# Fitting a nanobody to a PqqD family protein

The surface this nanobody covers on its target, a PqqD family protein from Bacillales, lies where a β-strand runs through a short loop into a group of helices. It offers exposed backbone, a patch of hydrophobic side chains, and several polar and acidic residues.

Target sequence: MEATIYKHDINFRVRNIANQKILLGNGEAFQLNETGYLIWESIDGTKDLKTILGIIMDSYESTEEVAKNDLINFINFLLEIKAIKEV

Starting nanobody sequence: QVQLQESGGGLVQPGGSLRLSCAASGDISSLNRMGWYRQSPGKQRELVATILNGSIALHVYSVKGRFTISRENAKNAWYLQMNSLKPEDTGVYYCHARDSSGRDSWGQGTQVTVSS

Predicted structure:
């Protein structure tokens, strides 16, 4: 988990539309809240999941277990829709 | 494991609307995901809409321009409002949930047929 590094798939990008962050790709669109956007922007082909978890915890008051659950839920979703891939 | 039951499917003319309902057997407020998939003849099951429910801050919705997902925690239910329906929307629609343990639950499916 923590050692895995992901990068964005070239067919996905985030755009600001009507003051909202929208993840677009493969004919799909997803509104991201601030945490979702932070995770997306942290996935850059160089940071492992442990590093990204640290970024989340620096931005929010939470336990490691709670922050990890949100991160894993979102990462698995992004993999399922093919928005990210392993480096 | 939560049990799910769809309703609201049927036959509708192109351009029409349907509202699908998913009734859950228990409290939905702690589910990690609540969503809808569909399967057209000869195709794989595909995601239509989902709500990702995070413990502290994660909240992601699909935004398909003709379809809107919503939920009512008090009724242990979530919904798919489908507008401007087209023949290619024809298929079996399944509600889906993932609990906090990562366990998936599926309904039996409801048929949506868009035809004149």
């Amino acid at each position: 988990m923590e050692a895995t590094i992901y990068k964005h798939d070239i067919n996905f990008r985030v755009r600001n539309i009507a003051n909202q962050k929208i993840l677009l790709g493969n004919g799909e669109a997803f509104q991201l809240n601030e945490t979702g956007y932070l995770i997306w922007e942290s996935i850059d082909g160089t940071k492992d999941l442990k590093t990204i978890l640290g970024i989340i915890m620096d931005s929010y008051e939470s336990t490691e277990e709670v922050a990890k659950n949100d991160l894993i839920n979102f990462i698995n979703f992004l993999l399922e829709i093919k928005a990210i891939k392993e480096v | 494991q939560v049990q799910l039951q769809e309703s609201g499917g049927g036959l509708v003319q192109p351009g029409g609307s349907l509202r699908l309902s998913c009734a859950a057997s228990g409290d939905i407020s702690s589910l990690n995901r609540m969503g809808w998939y569909r399967q057209s003849p000869g195709k794989q099951r595909e995601l239509v809409a989902t709500i990702l429910n995070g413990s502290i801050a994660l909240h992601v919705y699909s935004v398909k321009g003709r379809f809107t997902i919503s939920r009512e925690n008090a009724k242990n239910a979530w919904y798919l409002q489908m507008n401007s329906l087209k023949p290619e929307d024809t298929g079996v629609y399944y509600c889906h949930a993932r609990d906090s343990s990562g366990r998936d639950s599926w309904g039996q499916g409801t048929q949506v047929t868009v035809s004149s």

All structures here are modelled, and every effect on binding is predicted from them rather than measured. Numbering is sequential along each chain and follows no antibody scheme.

At the start, the binder's CDR2 and neighboring framework residues cover the target's F30, L32, F74 and F77, while the CDR2 backbone hydrogen-bonds to target N33 and D70. Binder R33 in CDR1 and R98 in CDR3 form salt bridges with target E80. Each trial makes a substitution in the current lead, the best design so far, and is judged against it.

## 1. T50Y

Binder T50, in CDR2, rests against target F77. T50Y replaces its small side chain with an aromatic ring. The variant is a poorer predicted binder, and the starting design remains the current lead.

The variant cannot be placed reliably on the target, so its contacts are unknown. One possibility is that tyrosine needs more room than there is beside F77.

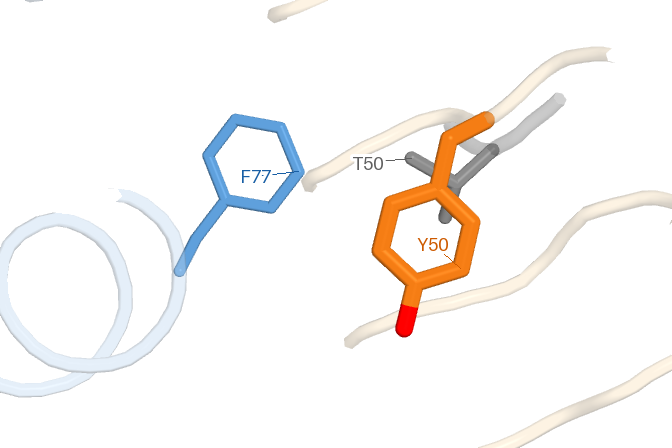
T50Y beside target F77, with the old side chain in gray, the new one in orange and the target in blue. Each close-up shows one of several predicted models, with close polar atoms joined by dashes; the discussion ignores those that don't recur across predictions.

## 2. N53G

Binder N53, also in CDR2, only grazes target N73. N53G removes its side chain. The modelled interface improves greatly, and this variant becomes the current lead.

G53 merely brushes target N69, D70 and N73, but the binder shifts its position. The binder's G54 backbone and S55 side chain gain hydrogen bonds to target D70, and the S55 backbone bonds to target N33. In exchange, binder T50 leaves target F77, and the backbones of binder N32 and I56 lose their bonds to target N73 and D70, respectively. Glycine allows backbone angles that are costly for other residues, which may let the loop settle against the helix.

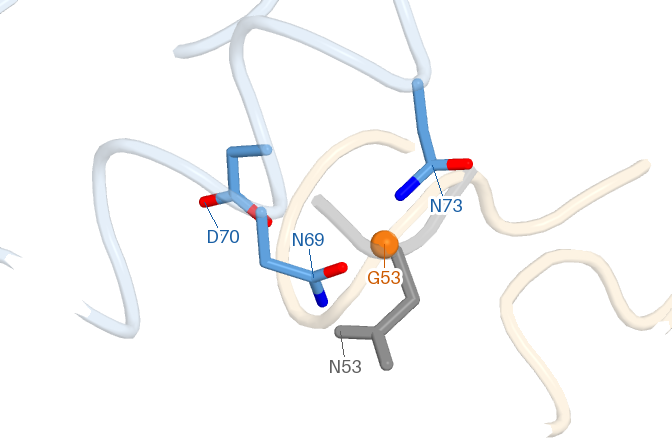
N53G near target N69, D70 and N73, with the old binder laid onto the new pose.

## 3. A57H

Binder A57, in CDR2, hydrogen-bonds to the target's loop residue N33 through its backbone. A57H puts an imidazole ring on that backbone. The substitution is computed to be about neutral and is not kept.

H57 preserves the hydrogen bonds and also leans against N33. The useful interaction here probably belongs to the main chain, with the ring adding little.

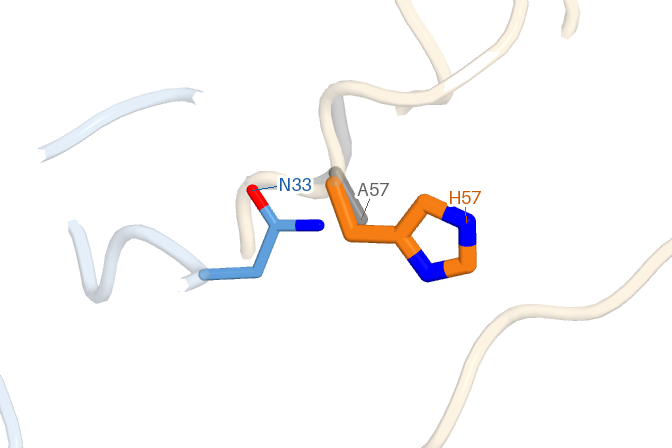
A57H beside target N33.

## 4. G54P

In the current lead, the backbone of binder G54 hydrogen-bonds to target D70. G54P brings a rigid ring into this part of CDR2. The variant is expected to be a weaker binder, so glycine stays.

P54 touches target V66, N69 and D70, the binder's L52 backbone bonds to target N73, and binder S55 meets target T35. However, the bond from position 54 to D70 disappears, as do those from binder A57 to target N33. Proline has no amide hydrogen to donate and restricts the loop's shape, which probably costs more than the new contacts return.

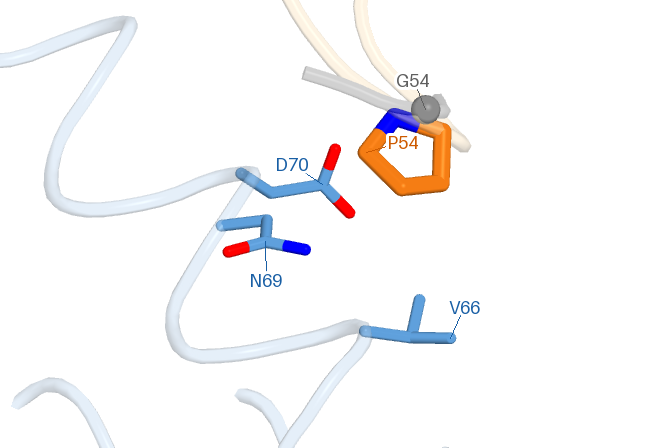
G54P with target V66, N69 and D70.

## 5. I56V

Binder I56, in CDR2, sits between helices, against target T35, G36, D70 and F74. I56V shortens it by one carbon while retaining the branch at the β-carbon. The result is a better predicted binder and becomes the current lead, now carrying N53G and I56V.

V56 touches the same residues, so the contacts alone do not explain the gain. The more compact side chain may fit this space with less strain.

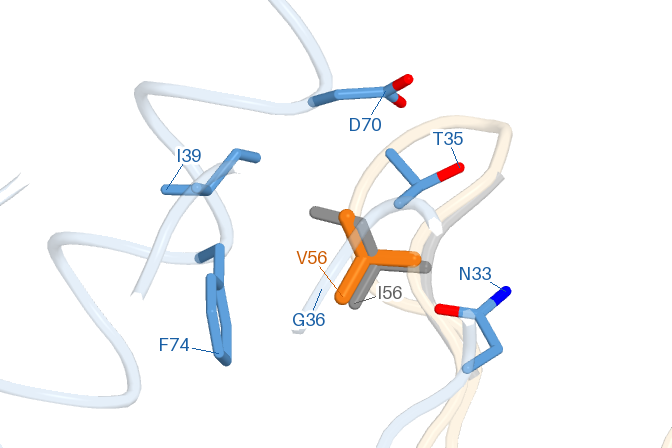
I56V among target N33, T35, G36, I39, D70 and F74.

## 6. N32D

Binder N32, in CDR1, lies against target N73. N32D keeps nearly the same shape and adds a negative charge. Predicted binding is essentially unchanged, and asparagine is retained.

D32 still lies against N73, suggesting that this contact does not depend on a neutral amide.

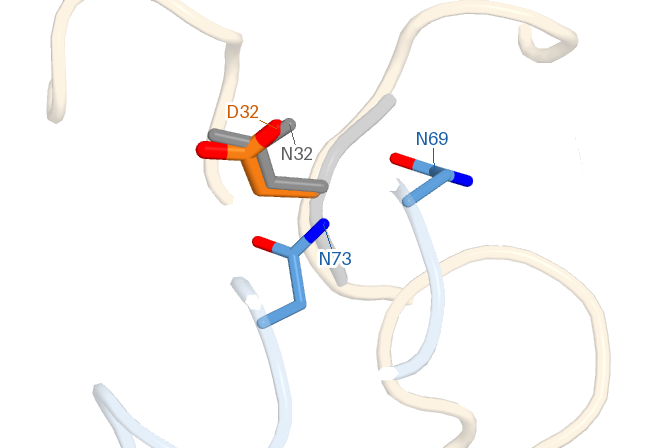
N32D near target N69 and N73.

## 7. V56L

Binder V56 contacts target T35, G36, D70 and F74. V56L adds a carbon and moves the branch farther from the backbone. The modelled interface deteriorates sharply, and valine stays.

L56 reaches T35, G36 and F74 but loses D70. Nearby, binder A57 loses a backbone hydrogen bond and its close packing with target N33, and binder L58 parts from target L32. Leucine and isoleucine are both larger than valine and both fare worse, which suggests a tight space. Leucine's forked tip may also displace its neighbors.

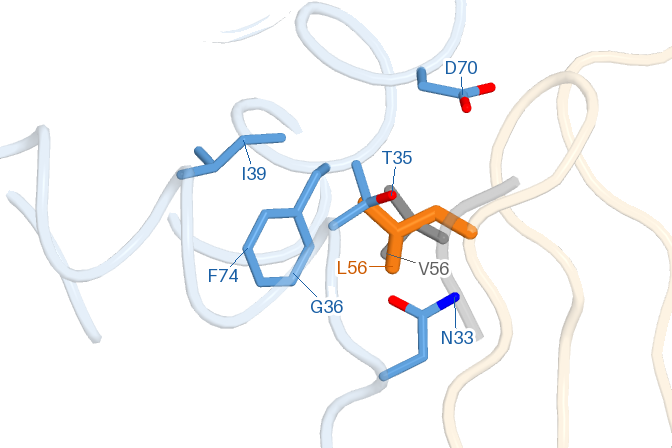
V56L among target N33, T35, G36, I39, D70 and F74.

## 8. L52I

Binder L52, in CDR2, nestles against N73, F74 and F77 on one face of a target helix. L52I changes its branching without changing its size. By the model, the variant is about as likely to bind, and the current lead stands.

I52 has the same partners. Binder V60 gains contact with target F30, while binder V56 loses contact with target D70. This site appears to accept either aliphatic shape.

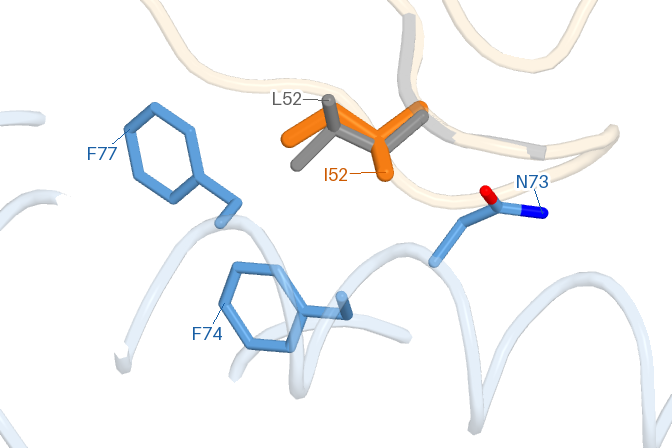
L52I against target N73, F74 and F77.

## 9. L58D

Binder L58, in CDR2, reaches into the cluster of target F30, L32, F74 and F77. L58D exchanges its hydrocarbon tip for a carboxylate. The substitution is computed to be strongly unfavorable and is discarded.

No dependable arrangement of the complex emerges, so the reason must be inferred from leucine's surroundings. Aspartate would give up hydrophobic packing and would have to shed water among side chains that cannot compensate its charge.

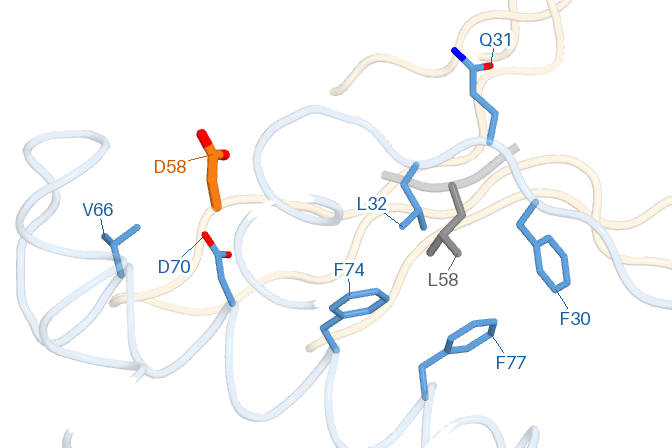
L58D, laid onto the earlier design's pose, with target F30, Q31, L32, V66, D70, F74 and F77.

## 10. A57S

In the current lead, binder A57 touches target N33 as well as bonding to it through the backbone. A57S adds a hydroxyl group. The modelled interface is about as good as before, and alanine remains.

S57 keeps the backbone bonds and makes a side-chain hydrogen bond to N33. Such a bond may bring little because it replaces bonds that the same groups would make with water.

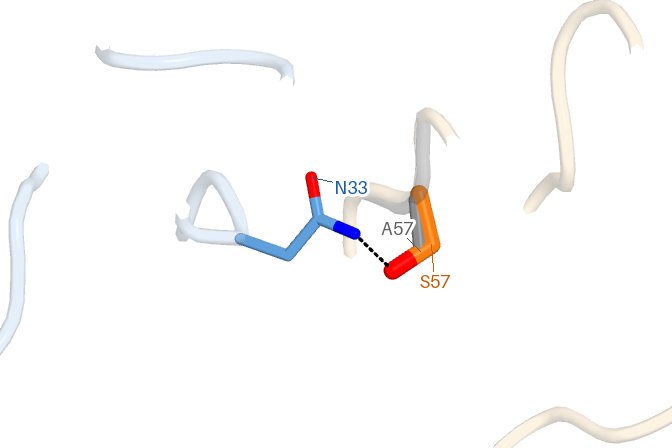
A57S beside target N33.

## 11. L52Y

Binder L52 lies against target N73, F74 and F77. L52Y places a phenol ring next to these residues. The variant is expected to be a much weaker binder, so leucine is kept.

Y52 contacts the same residues, and hydrogen bonds appear from the binder's N32 backbone to target N73 and from binder S55 to target T35. But S55 loses its side-chain bond to target D70, and binder A57 and L58 lose packing with target N33 and L32, respectively. Since isoleucine is tolerated here, the ring's bulk probably disturbs the seating of CDR2.

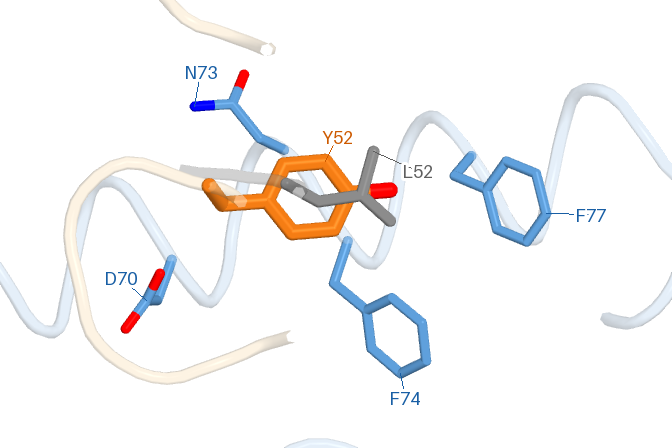
L52Y with target D70, N73, F74 and F77.

## 12. A57R

A57R puts a long, positively charged side chain where binder A57 touches and hydrogen-bonds to target N33. The variant is neither a better nor a poorer predicted binder, and it is not carried forward.

R57 reproduces alanine's contacts. Its extra length can presumably extend into solvent.

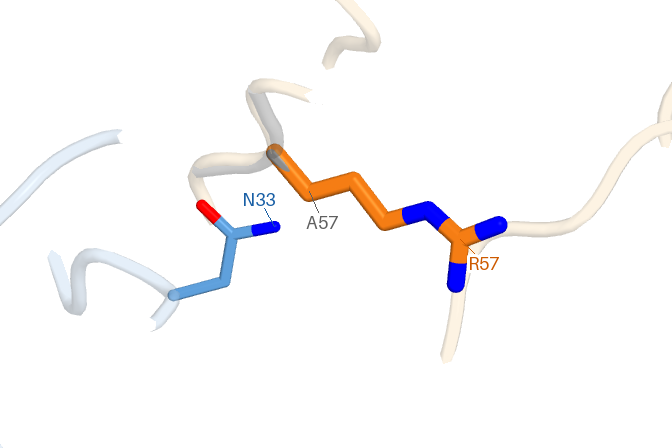
A57R beside target N33.

## 13. G53R

Binder G53 makes only glancing contact with target N69, D70 and N73. G53R introduces a positive side chain near this polar, partly acidic stretch. By the model, the variant is far less likely to bind, and glycine stays.

R53 rests against N69 without forming a salt bridge to D70, and binder A57 loses its packing with target N33. A side chain here may hinder the loop conformation that glycine permits.

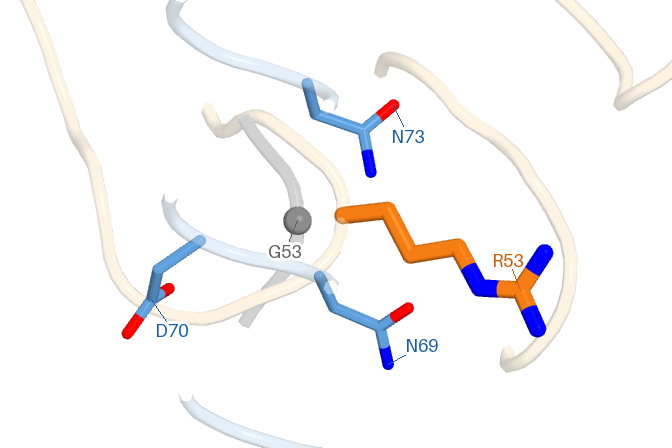
G53R near target N69, D70 and N73.

## 14. A57Y

A57Y places a large aromatic side chain where binder A57 meets target N33. The computed effect is negligible, leaving the current lead as it is.

Y57 maintains the backbone bonds and the contact with N33. Histidine, serine, arginine and tyrosine all behave much like alanine, which supports the inference that this position works through its backbone.

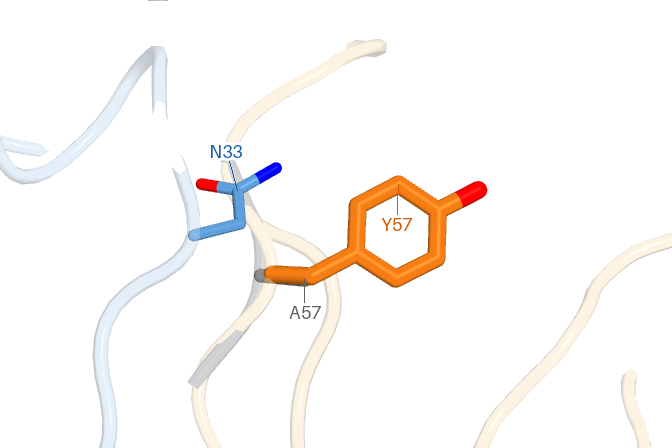
A57Y beside target N33.

## 15. S55R

Binder S55, in CDR2, bonds to target N33 and D70 through its backbone and to D70 through its hydroxyl. S55R replaces the short polar side chain with a long basic one. Expected binding strength stays about level, and serine is retained.

R55 keeps the backbone bonds, forms a salt bridge with target D70, hydrogen-bonds to target S62, and lies along target T35, Y60 and D70. The cost of ordering and desolvating arginine may cancel these additions.

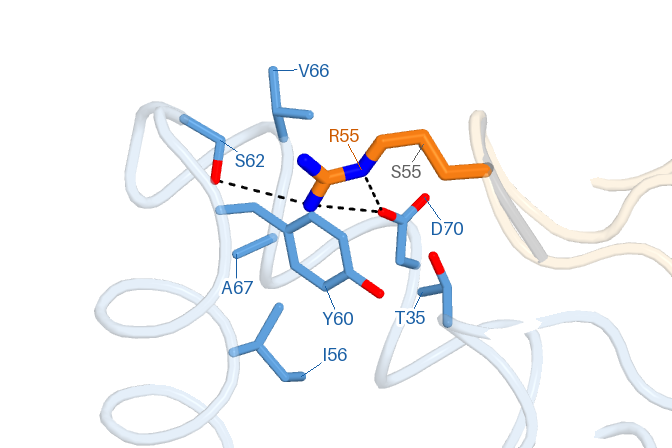
Binder S55R among target T35, I56, Y60, S62, V66, A67 and D70.

## 16. G53N

Binder G53 skims target N69, D70 and N73. G53N restores the starting residue, this time with valine at binder position 56. The variant is a much poorer predicted binder and is set aside.

N53 touches the same residues just as lightly, and the losses lie farther along CDR2. Binder G54 loses its hydrogen bond to target D70, binder V56 loses contact with D70, and binder A57 loses its backbone pairing with target N33. As with arginine, the likely cause is a change in how the loop sits.

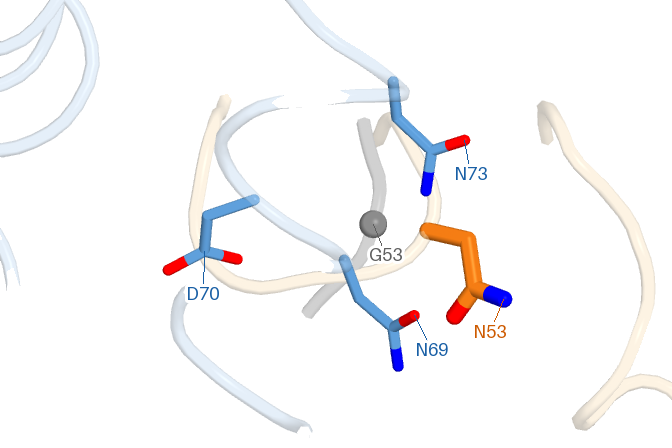
G53N near target N69, D70 and N73.

## 17. N32T

Binder N32 touches target N73. N32T replaces its amide with a β-branched side chain bearing a hydroxyl. The substitution is computed to be roughly neutral and is not adopted.

T32 preserves the contact, as aspartate does, so this position seems to accept a range of small polar residues.

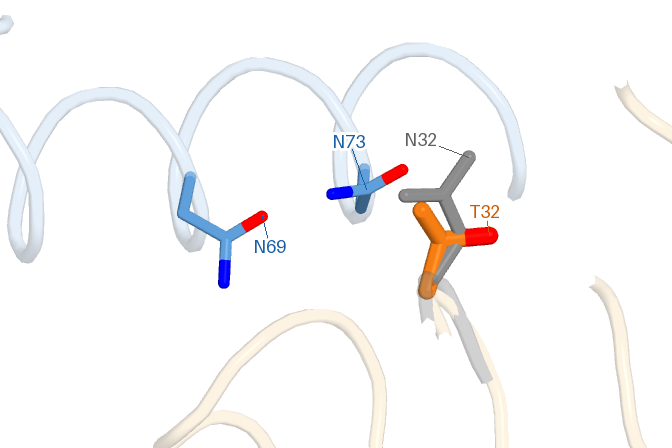
N32T near target N69 and N73.

## The final design

The best design overall carries N53G and I56V, both in CDR2. It is a far better predicted binder than the starting nanobody, and its interface is modelled with confidence.

Final sequence: QVQLQESGGGLVQPGGSLRLSCAASGDISSLNRMGWYRQSPGKQRELVATILGGSVALHVYSVKGRFTISRENAKNAWYLQMNSLKPEDTGVYYCHARDSSGRDSWGQGTQVTVSS

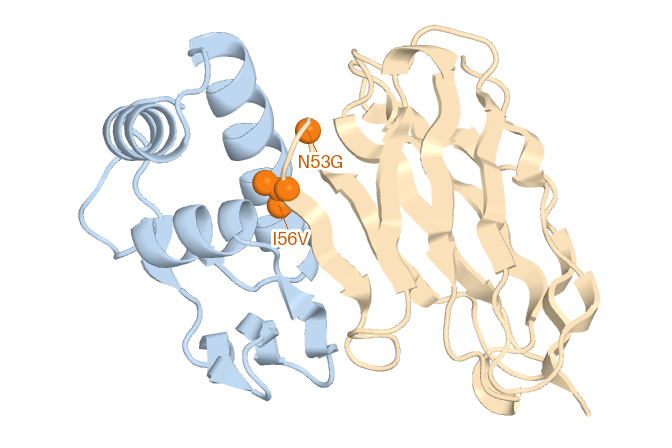
The whole final complex, with the target in pale blue, the binder in pale orange and the side chains that differ from the start as orange spheres.

## What this target wants from a binder

The predictions favor medium-sized aliphatic side chains on the target's hydrophobic patch: leucine at binder position 58 against target F30, L32, F74 and F77, leucine or isoleucine at 52, and compact valine at 56, beside target T35 and G36.

They also favor a CDR2 backbone that can hydrogen-bond to target N33 and D70, with glycine at binder positions 53 and 54. Side-chain identity matters less at binder 55, which accepts serine or arginine, at 57, which accepts every residue tried, and at 32 in CDR1, which accepts small polar ones.

The final model also has binder L47 against target F30 and F77, binder H59 and Y61 paired with the backbone of the target's strand, and binder R33 and R98 in salt bridges with target E80. No trial tests their importance.

The predictions argue against tyrosine at binder positions 50 and 52, asparagine or arginine at 53, proline at 54, leucine at 56 and aspartate at 58. Extra contacts alone are a poor guide: the favored designs keep the whole CDR2 loop seated on the target.